# Fitting a minibinder to an arginine-rich surface

The starting design is an 88-residue helical minibinder set against a YlxR domain-containing protein from Micrococcaceae. Its second helix and the following loop face a cluster of target arginines, its third helix runs across the middle of the site, and its fourth lies beside the target's N-terminal stretch.

Target sequence: MSSQHQPQRTCIGCRESTDQDQLLRWVVEGTGSWAVPDPSRCKSGRGAWLHPTPVCAARAVKRRAFRRAFRAPVDDSQVKSALAALGVPPPGGSTDSTVKRESGSEI

Starting binder sequence: SLKLIYLIFRIEMKYDKDFVKRELEELLKLEEEEEPIITPEELMQDVINSIVNDFYDEYEDLVSGEEYNEIYSYYWELAKEAYKEVMQ

Computed backbone of the complex, before any changes:
Amino acid sequence: MSSQHQPQRTCIGCRESTDQDQLLRWVVEGTGSWAVPDPSRCKSGRGAWLHPTPVCAARAVKRRAFRRAFRAPVDDSQVKSALAALGVPPPGGSTDSTVKRESGSEI
Amino acid sequence: SLKLIYLIFRIEMKYDKDFVKRELEELLKLEEEEEPIITPEELMQDVINSIVNDFYDEYEDLVSGEEYNEIYSYYWELAKEAYKEVMQ
Repeated sequence: MSSQHQPQRTCIGCRESTDQDQLLRWVVEGTGSWAVPDPSRCKSGRGAWLHPTPVCAARAVKRRAFRRAFRAPVDDSQVKSALAALGVPPPGGSTDSTVKRESGSEI
Repeated sequence: SLKLIYLIFRIEMKYDKDFVKRELEELLKLEEEEEPIITPEELMQDVINSIVNDFYDEYEDLVSGEEYNEIYSYYWELAKEAYKEVMQ
């Protein structure tokens, strides 16, 4: 039984549909109208979904996919570096499963 | 399936053919003002993706790969009809 219980989304870079957990959500934030990643899916507003890979990011930027997904002029110049930063493990070392901090949200 | 029919009904209440037509018109206008870099078929895909993703972000129902494909196919036919009307 190959049934998938994950929501399906379409990547704005390659336009292929896949499980939601394979994609990174992006939103528009700030006065500069920048595309910013939303890895915890907690940010409000319209989302765009992208494979967290250099290939799909390059395709999305080249094809102006962020602008079409958000229907607004969006600065996508930082997408490559933002994606590289997410390729680094999150700060705070989540491998310590026995300690829970009061701070609440993930890094 | 009954879930699929329900989901399409819910999405279409908010994103009907007139909405799709309006979205296509706006995006076609933007492509004409700049150098075109995508095909009309890719534009329709982008409109459909935006609708479905917006709905799932707000609705939060889990959708199987089969249900996703059926919803997408439904909207693909709807977008083709809307596109014909825009281009007439």

All complexes here are computer models, and the binding outcomes drawn from them are predictions, not measurements. Residues belong to the binder unless marked as the target's.

## The acidic loop and the target's N-terminal strand

Glu31 in helix 2 forms a salt bridge with target Arg68, while Ile37 in the loop rests against target Arg63 and Arg64. Would you say p.Glu31Asp + p.Ile37Phe raises predicted binding?

It doesn't; binding is about flat, and the starting design stays. The shorter Asp31 finds no lasting partner, and Phe37 only grazes target Arg63. Leu27 and Leu30 settle against target Arg71, which may offset the losses.

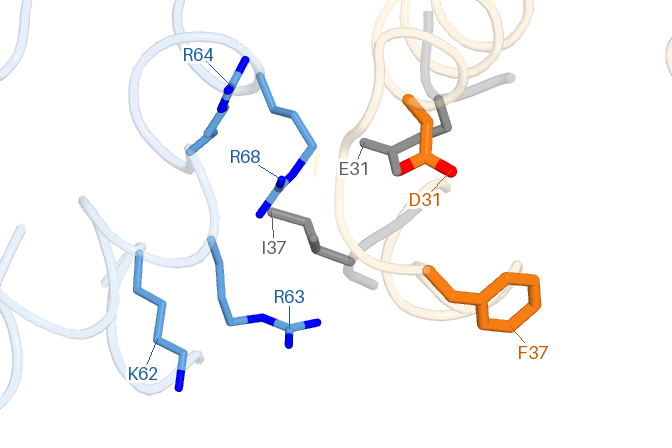
The swaps p.Glu31Asp + p.Ile37Phe near target Arg63, Arg64 and Arg68, with old side chains gray, new ones orange and target residues blue. Each close-up shows one of several predicted models, with close polar atoms joined by dashes; the discussion ignores those that don't recur across predictions.

Glu34 in the loop pairs with target Arg64 and Arg67, and Glu42 in helix 3 with target Arg15. Does p.Glu34Phe + p.Glu42Gly improve binding, or is it a liability?

It's predicted to be a severe liability. The binder can no longer be placed with confidence. Losing acids that face arginines is a plausible cause, and glycine may also loosen the helix.

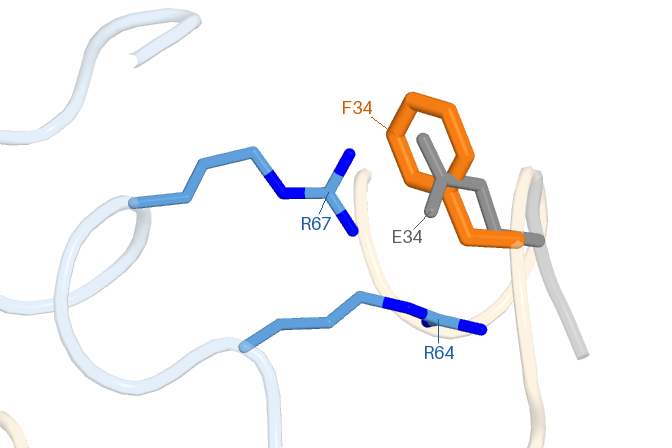
The p.Glu34Phe swap, laid onto the earlier design's pose beside target Arg64 and Arg67.

Tyr56 in helix 3 leans on target Arg9, while Tyr68 in helix 4 touches target Gln8 and hydrogen-bonds to target Thr10. Is the p.Tyr56Met + p.Tyr68Phe design a stronger binder than the start?

Yes, it is predicted to be much stronger, and both swaps carry forward. Met56 lies against target Pro7 and Arg9 and makes a backbone hydrogen bond to the latter. Phe68 contacts target Gln8 and Arg9, and Glu60 gains a salt bridge to target Arg9. The less polar pair may fit this stretch more closely, though neither swap can be credited alone.

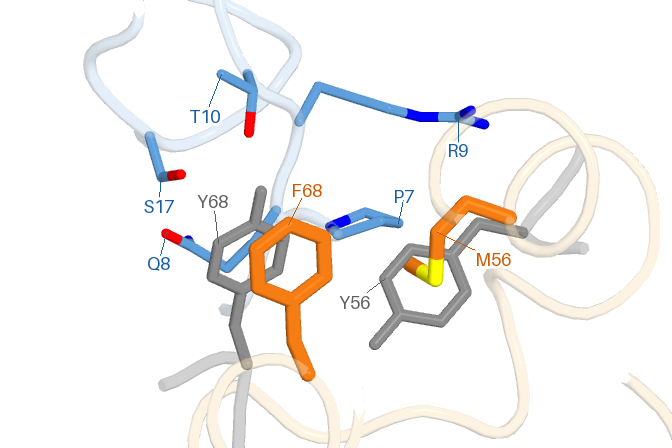
The swaps p.Tyr56Met + p.Tyr68Phe beside target Pro7, Gln8, Arg9 and Thr10.

Asp46 in helix 3 bridges target Arg15 and Arg68, and Phe68 now covers target Gln8 and Arg9. Up, down or flat: where does p.Asp46Val + p.Phe68Glu send predicted binding?

Far down. Val46 touches target Arg68 but cannot pair with its charge, while Glu68 hydrogen-bonds to target His5 and the backbone of target Gln8. These new bonds apparently cannot repay the lost salt bridges and aromatic ring.

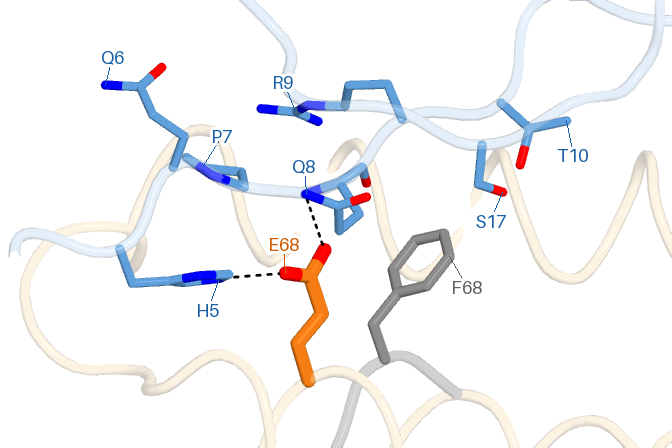
The p.Phe68Glu swap near target His5, Pro7, Gln8 and Arg9.

## Helices 2 and 3 among the arginines

In the best design so far, Glu23 in helix 2 rests on target Arg71, and Glu31 pairs with target Arg64. Can you say whether p.Glu23Asn + p.Glu31Ala raises binding?

It doesn't; predicted binding falls. Asn23 hardly reaches target Arg71, Ala31 holds nothing steadily, and Ile37 and Ile38 slip off target Arg63. The longer, acidic side chains may help seat both helix and loop.

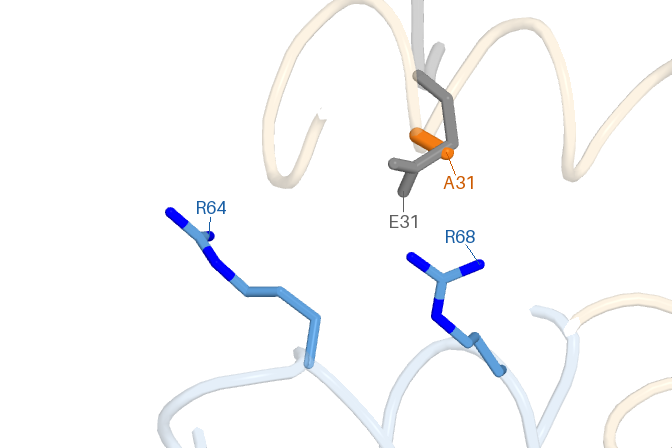
The p.Glu31Ala swap with target Arg64 and Arg68.

Gln45 in helix 3 lies against target Arg15, as Glu23 does against target Arg71. Is p.Glu23Ser + p.Gln45Glu an improvement or a liability?

A liability, according to the prediction. Glu45 gains a salt bridge to target Arg15, but Ser23 only brushes target Arg71, and Ser50 loses its hydrogen bonds to target Ala69 and Arg71. The added charge pair seems not to cover the losses elsewhere.

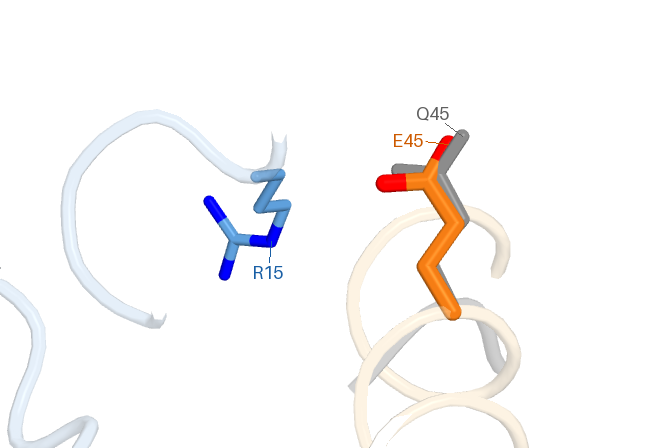
The p.Gln45Glu swap beside target Arg15.

Ile37 touches target Arg63 and Arg64, while Asn53 in helix 3 hydrogen-bonds to target Arg9, Trp49 and the Gly47 backbone. Does p.Ile37Asp + p.Asn53Gln make a stronger binder than the best design so far?

No, a weaker one is predicted. The binder shifts, Asp37 has no stable contact, and Gln53 keeps only the bonds to target Arg9. Glutamine may be too long for this polar niche, though the lost isoleucine could matter as much.

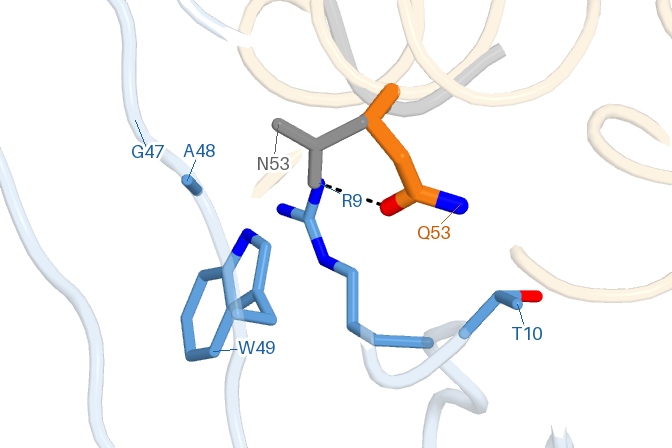
The p.Asn53Gln swap among target Arg9, Gly47 and Trp49.

Leu27 in helix 2 sits against target Arg68, and Asp54 in helix 3 pairs with target Arg46 and Arg71. Does computed binding go up, go down or stay flat with p.Leu27Ile + p.Asp54Ala?

It goes down. The binder moves, Ile27 meets target Arg71 instead, and Ala54 scarcely reaches either former partner. Removing the charge between those arginines probably contributes.

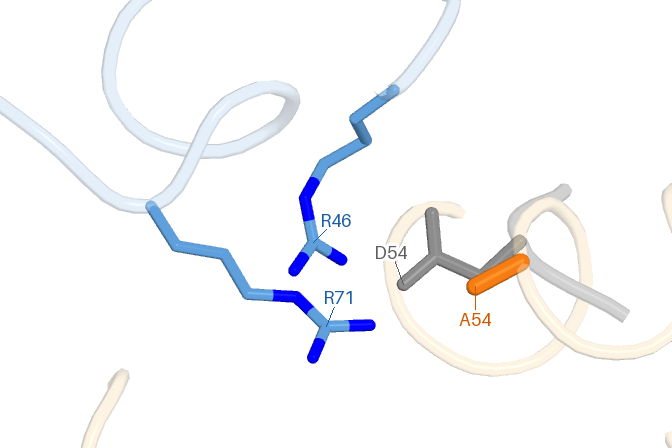
The p.Asp54Ala swap with target Arg46 and Arg71.

Leu43 in helix 3 only skims target Arg68, whereas Ile37 nestles against target Arg63 and Arg64. Would you say p.Ile37Phe + p.Leu43Trp raises binding?

It doesn't; it lowers modelled binding. Phe37 retains only target Arg63, Trp43 finds no lasting contact, and Glu31 loses its salt bridge to target Arg64. The rings seem to add bulk without adding fit.

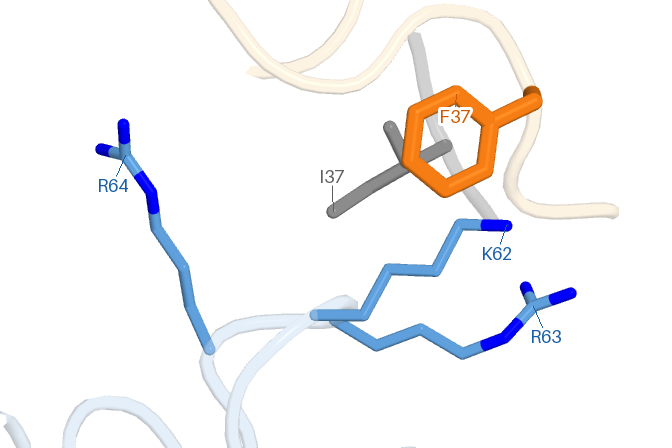
The p.Ile37Phe swap beside target Lys62, Arg63 and Arg64.

Glu42 forms a salt bridge with target Arg15, and Asp54 does so with target Arg46 and Arg71. Does p.Glu42Arg + p.Asp54Gly help binding or hurt it?

It is predicted to hurt badly. No reliable placement emerges, so there are no new contacts to inspect. Arg42 would likely repel the target's arginines, while Gly54 gives up both an acid and some helix stability.

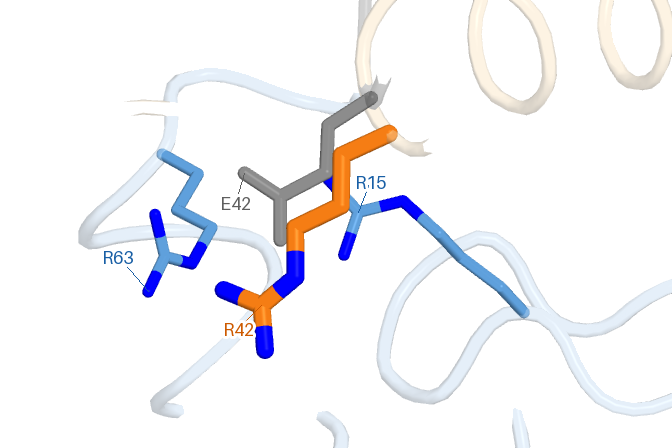
The p.Glu42Arg swap near target Arg15 and Arg63.

Glu23 touches target Arg71 without a salt bridge, and Tyr72 in helix 4 has no regular partner. Is p.Glu23Leu + p.Tyr72Arg stronger than the best design so far?

Yes, predicted binding is stronger, and both swaps are kept. Leu23 still rests on target Arg71, and the binder's Arg72 hydrogen-bonds to target Thr10. Leu30 also settles onto target Arg67, Ala72 and Pro73. Better nonpolar packing along helix 2, the new hydrogen bond, or both could explain the gain.

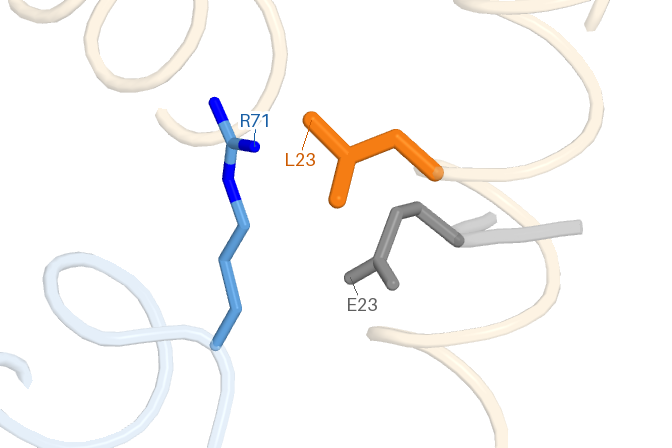
The p.Glu23Leu swap beside target Arg71.

Glu35 in the loop makes a backbone hydrogen bond to target Arg64, and Asp46 bridges target Arg15 and Arg68. Up, down or flat: what does p.Glu35Gln + p.Asp46Glu do to predicted binding?

Down, sharply. Both new residues keep the old interactions, so the contacts don't explain the drop. Perhaps the longer Glu46 is strained, or the charge at position 35 matters from a distance.

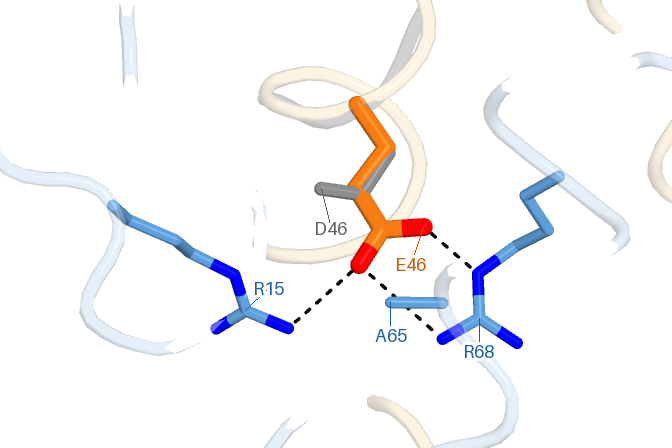
The p.Asp46Glu swap with target Arg15, Ala65 and Arg68.

## The rim and the central helix

Glu26 in helix 2 grazes target Arg71, and Gly65 in helix 4 grazes target Gln8. Can you say whether p.Glu26Ile + p.Gly65Ile raises binding?

It doesn't; computed binding is roughly flat, and neither swap is kept. Ile65 now lies against target Gln8, while Ile26 stays at the fringe. Extra contact at this edge appears to be worth little.

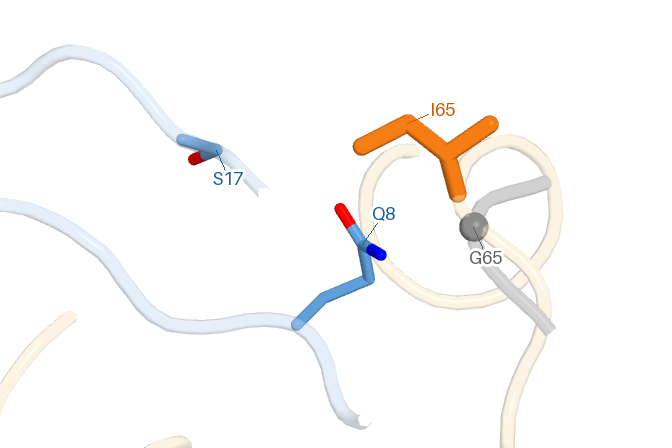
The p.Gly65Ile swap near target Gln8 and Ser17.

Asp46 holds target Arg15 and Arg68, while Phe68 spans target Gln8, Arg9 and Ser17. Does p.Asp46Tyr + p.Phe68Ser improve binding, or is it a liability?

It's a major predicted liability. Tyr46 touches target Ile12, Arg15, Ala65 and Arg68 and hydrogen-bonds to the target's backbone, but the salt bridges are gone. Ser68 hardly reaches target Gln8. Broader contact at position 46 seems a poor trade for the lost charge and the missing ring at 68.

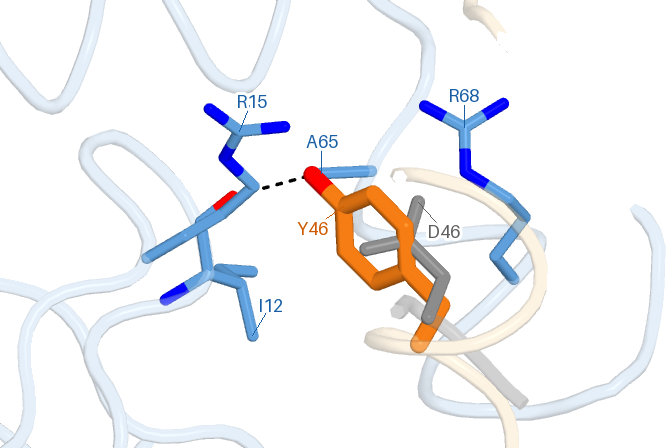
The p.Asp46Tyr swap among target Ile12, Arg15, Ala65 and Arg68.

Leu30 in helix 2 tucks against target Arg67, Arg71, Ala72 and Pro73, and Asp57 in helix 3 pairs with target Arg9. Is p.Leu30Gly + p.Asp57Asn a stronger binder than the best design so far?

No, it is modelled as weaker. Gly30 lets go of that patch, and Asn57 holds target Arg9 by a hydrogen bond alone. Lost packing and lost charge are both plausible causes.

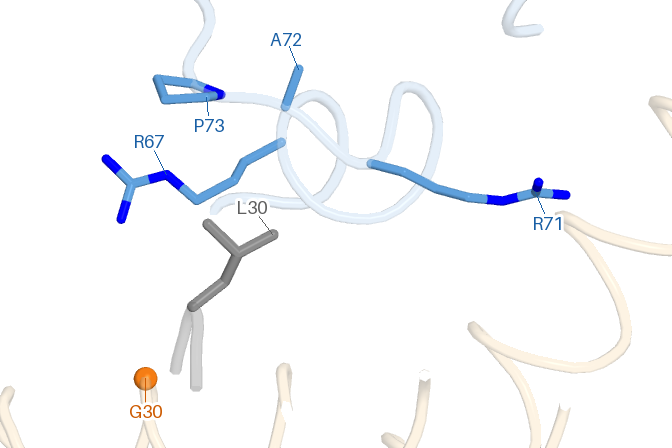
The p.Leu30Gly swap beside target Arg67, Arg71, Ala72 and Pro73.

Along helix 3, Asp46 pairs with target Arg15 and Arg68, and Asp57 with target Arg9. Is predicted binding up, down or flat after p.Asp46Thr + p.Asp57Gln?

Far down. Thr46 merely leans on target Arg68, and Gln57 turns to the backbone of target Gly45 and Gly47. Neutral polar groups apparently cannot stand in for this pair of acids.

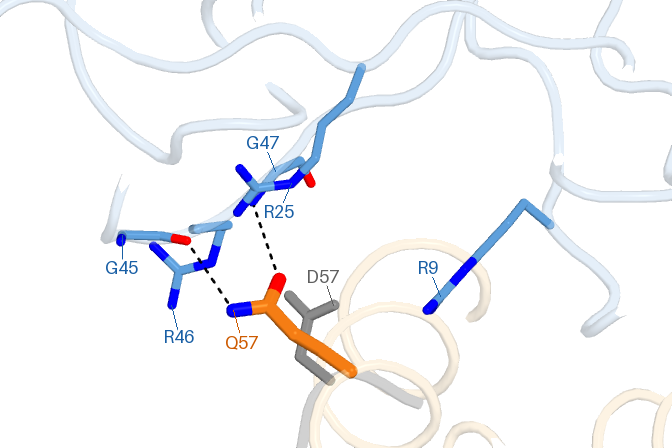
The p.Asp57Gln swap near target Arg9, Gly45 and Gly47.

## The loops and their neighboring helices

Glu34 forms salt bridges with target Arg64 and Arg67, and the binder's Arg72 hydrogen-bonds to target Thr10. Would you say p.Glu34Asp + p.Arg72Gln raises binding?

It doesn't; predicted binding is about level, so the best design so far stays. Asp34 loses the salt bridges but still touches target Arg64. Gln72 bonds to target Thr10 and Ser17, and Glu60 pairs with target Arg9, which may compensate. Position 72 seems not to require a positive charge.

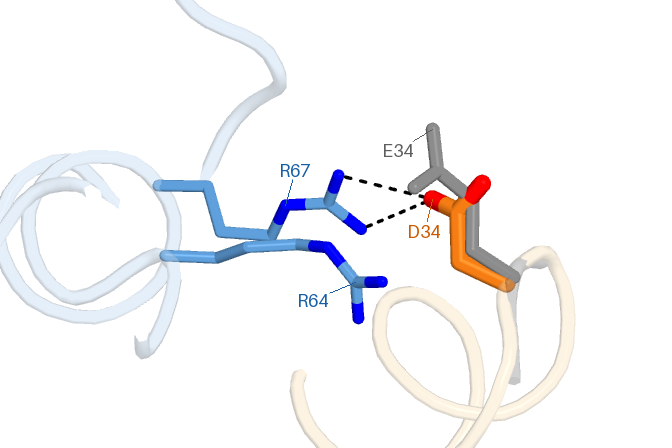
The p.Glu34Asp swap with target Arg64 and Arg67.

Glu35 has its backbone hydrogen bond to target Arg64, and Met56 rests on target Pro7. Is p.Glu35Leu + p.Met56Phe a help or a liability?

A large liability in the prediction. Leu35 loses hold of the target, and Phe56 makes a backbone hydrogen bond to target Arg9 but leaves target Pro7. Glu34 also parts from target Arg67. A rigid ring may fit less well than methionine, or the loop may suffer without its acid.

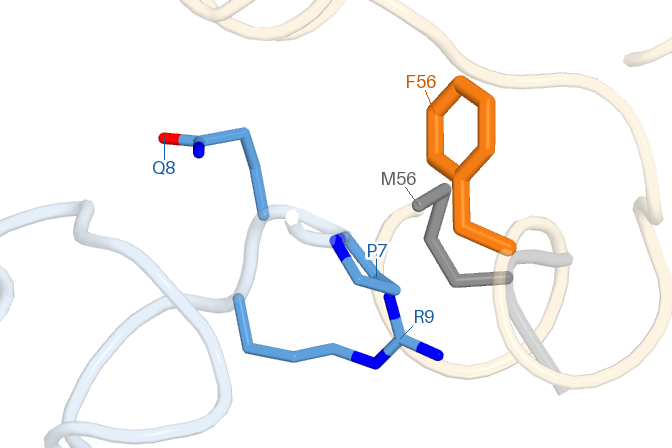
The p.Met56Phe swap beside target Pro7, Gln8 and Arg9.

Ile38 in the acidic loop touches target Arg63 and Arg68, and Leu62 in the loop after helix 3 touches target His5. Is p.Ile38Leu + p.Leu62Phe stronger than the best design so far?

No, it is predicted to be about equivalent and is not kept. Leu38 retains target Arg68 and Phe62 retains target His5, suggesting that these positions tolerate other hydrophobic shapes.

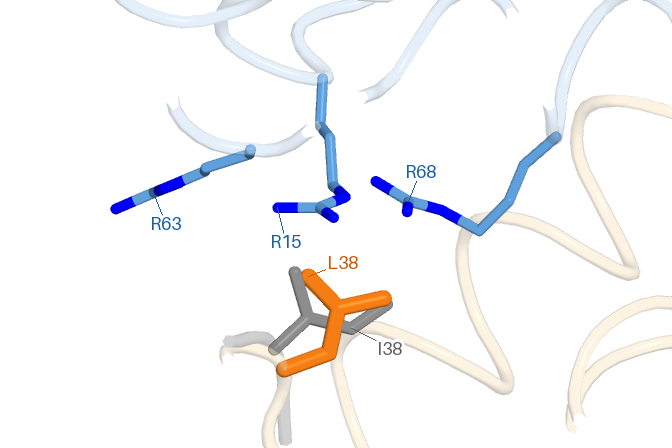
The p.Ile38Leu swap near target Arg15, Arg63 and Arg68.

## The whole interface

The best design overall carries p.Glu23Leu + p.Tyr56Met + p.Tyr68Phe + p.Tyr72Arg. It is predicted to bind far better than the start, and its interface is modelled with confidence.

Final binder sequence: SLKLIYLIFRIEMKYDKDFVKRLLEELLKLEEEEEPIITPEELMQDVINSIVNDFMDEYEDLVSGEEFNEIRSYYWELAKEAYKEVMQ

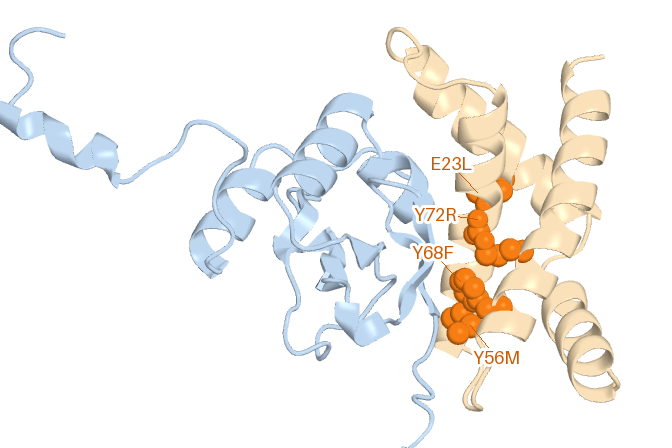
The final complex, with the target pale blue, the binder pale orange and side chains that differ from the start as orange spheres.

The predictions favor an acidic face along helix 3: Glu42 toward target Arg15 and Arg63, Asp46 between target Arg15 and Arg68, Asp54 toward target Arg46 and Arg71, and Asp57 toward target Arg9. Every design that replaces Asp46, even with glutamate, fares far worse, as do those replacing Glu35 or Glu42. Each also carries a second swap, so the case for any one position remains an inference.

Around these acids, the predictions favor nonpolar packing: leucines at 23 and 30 near target Arg71, Ile37 and a similar side chain at 38 near target Arg63 and Arg68, and flexible Met56 with aromatic Phe68 along the target's N-terminal stretch. Asn53 and a hydrogen-bonding side chain at 72 suit the target's strand, while Glu31, Glu34 and Glu35 gather around target Arg64.

They argue against neutralizing or reversing the central acids, putting glycine at helical contact positions, and trading Phe68 for a small or charged residue. Added bulk at the rim brings no clear predicted gain, and a new contact is best judged against whatever it displaces.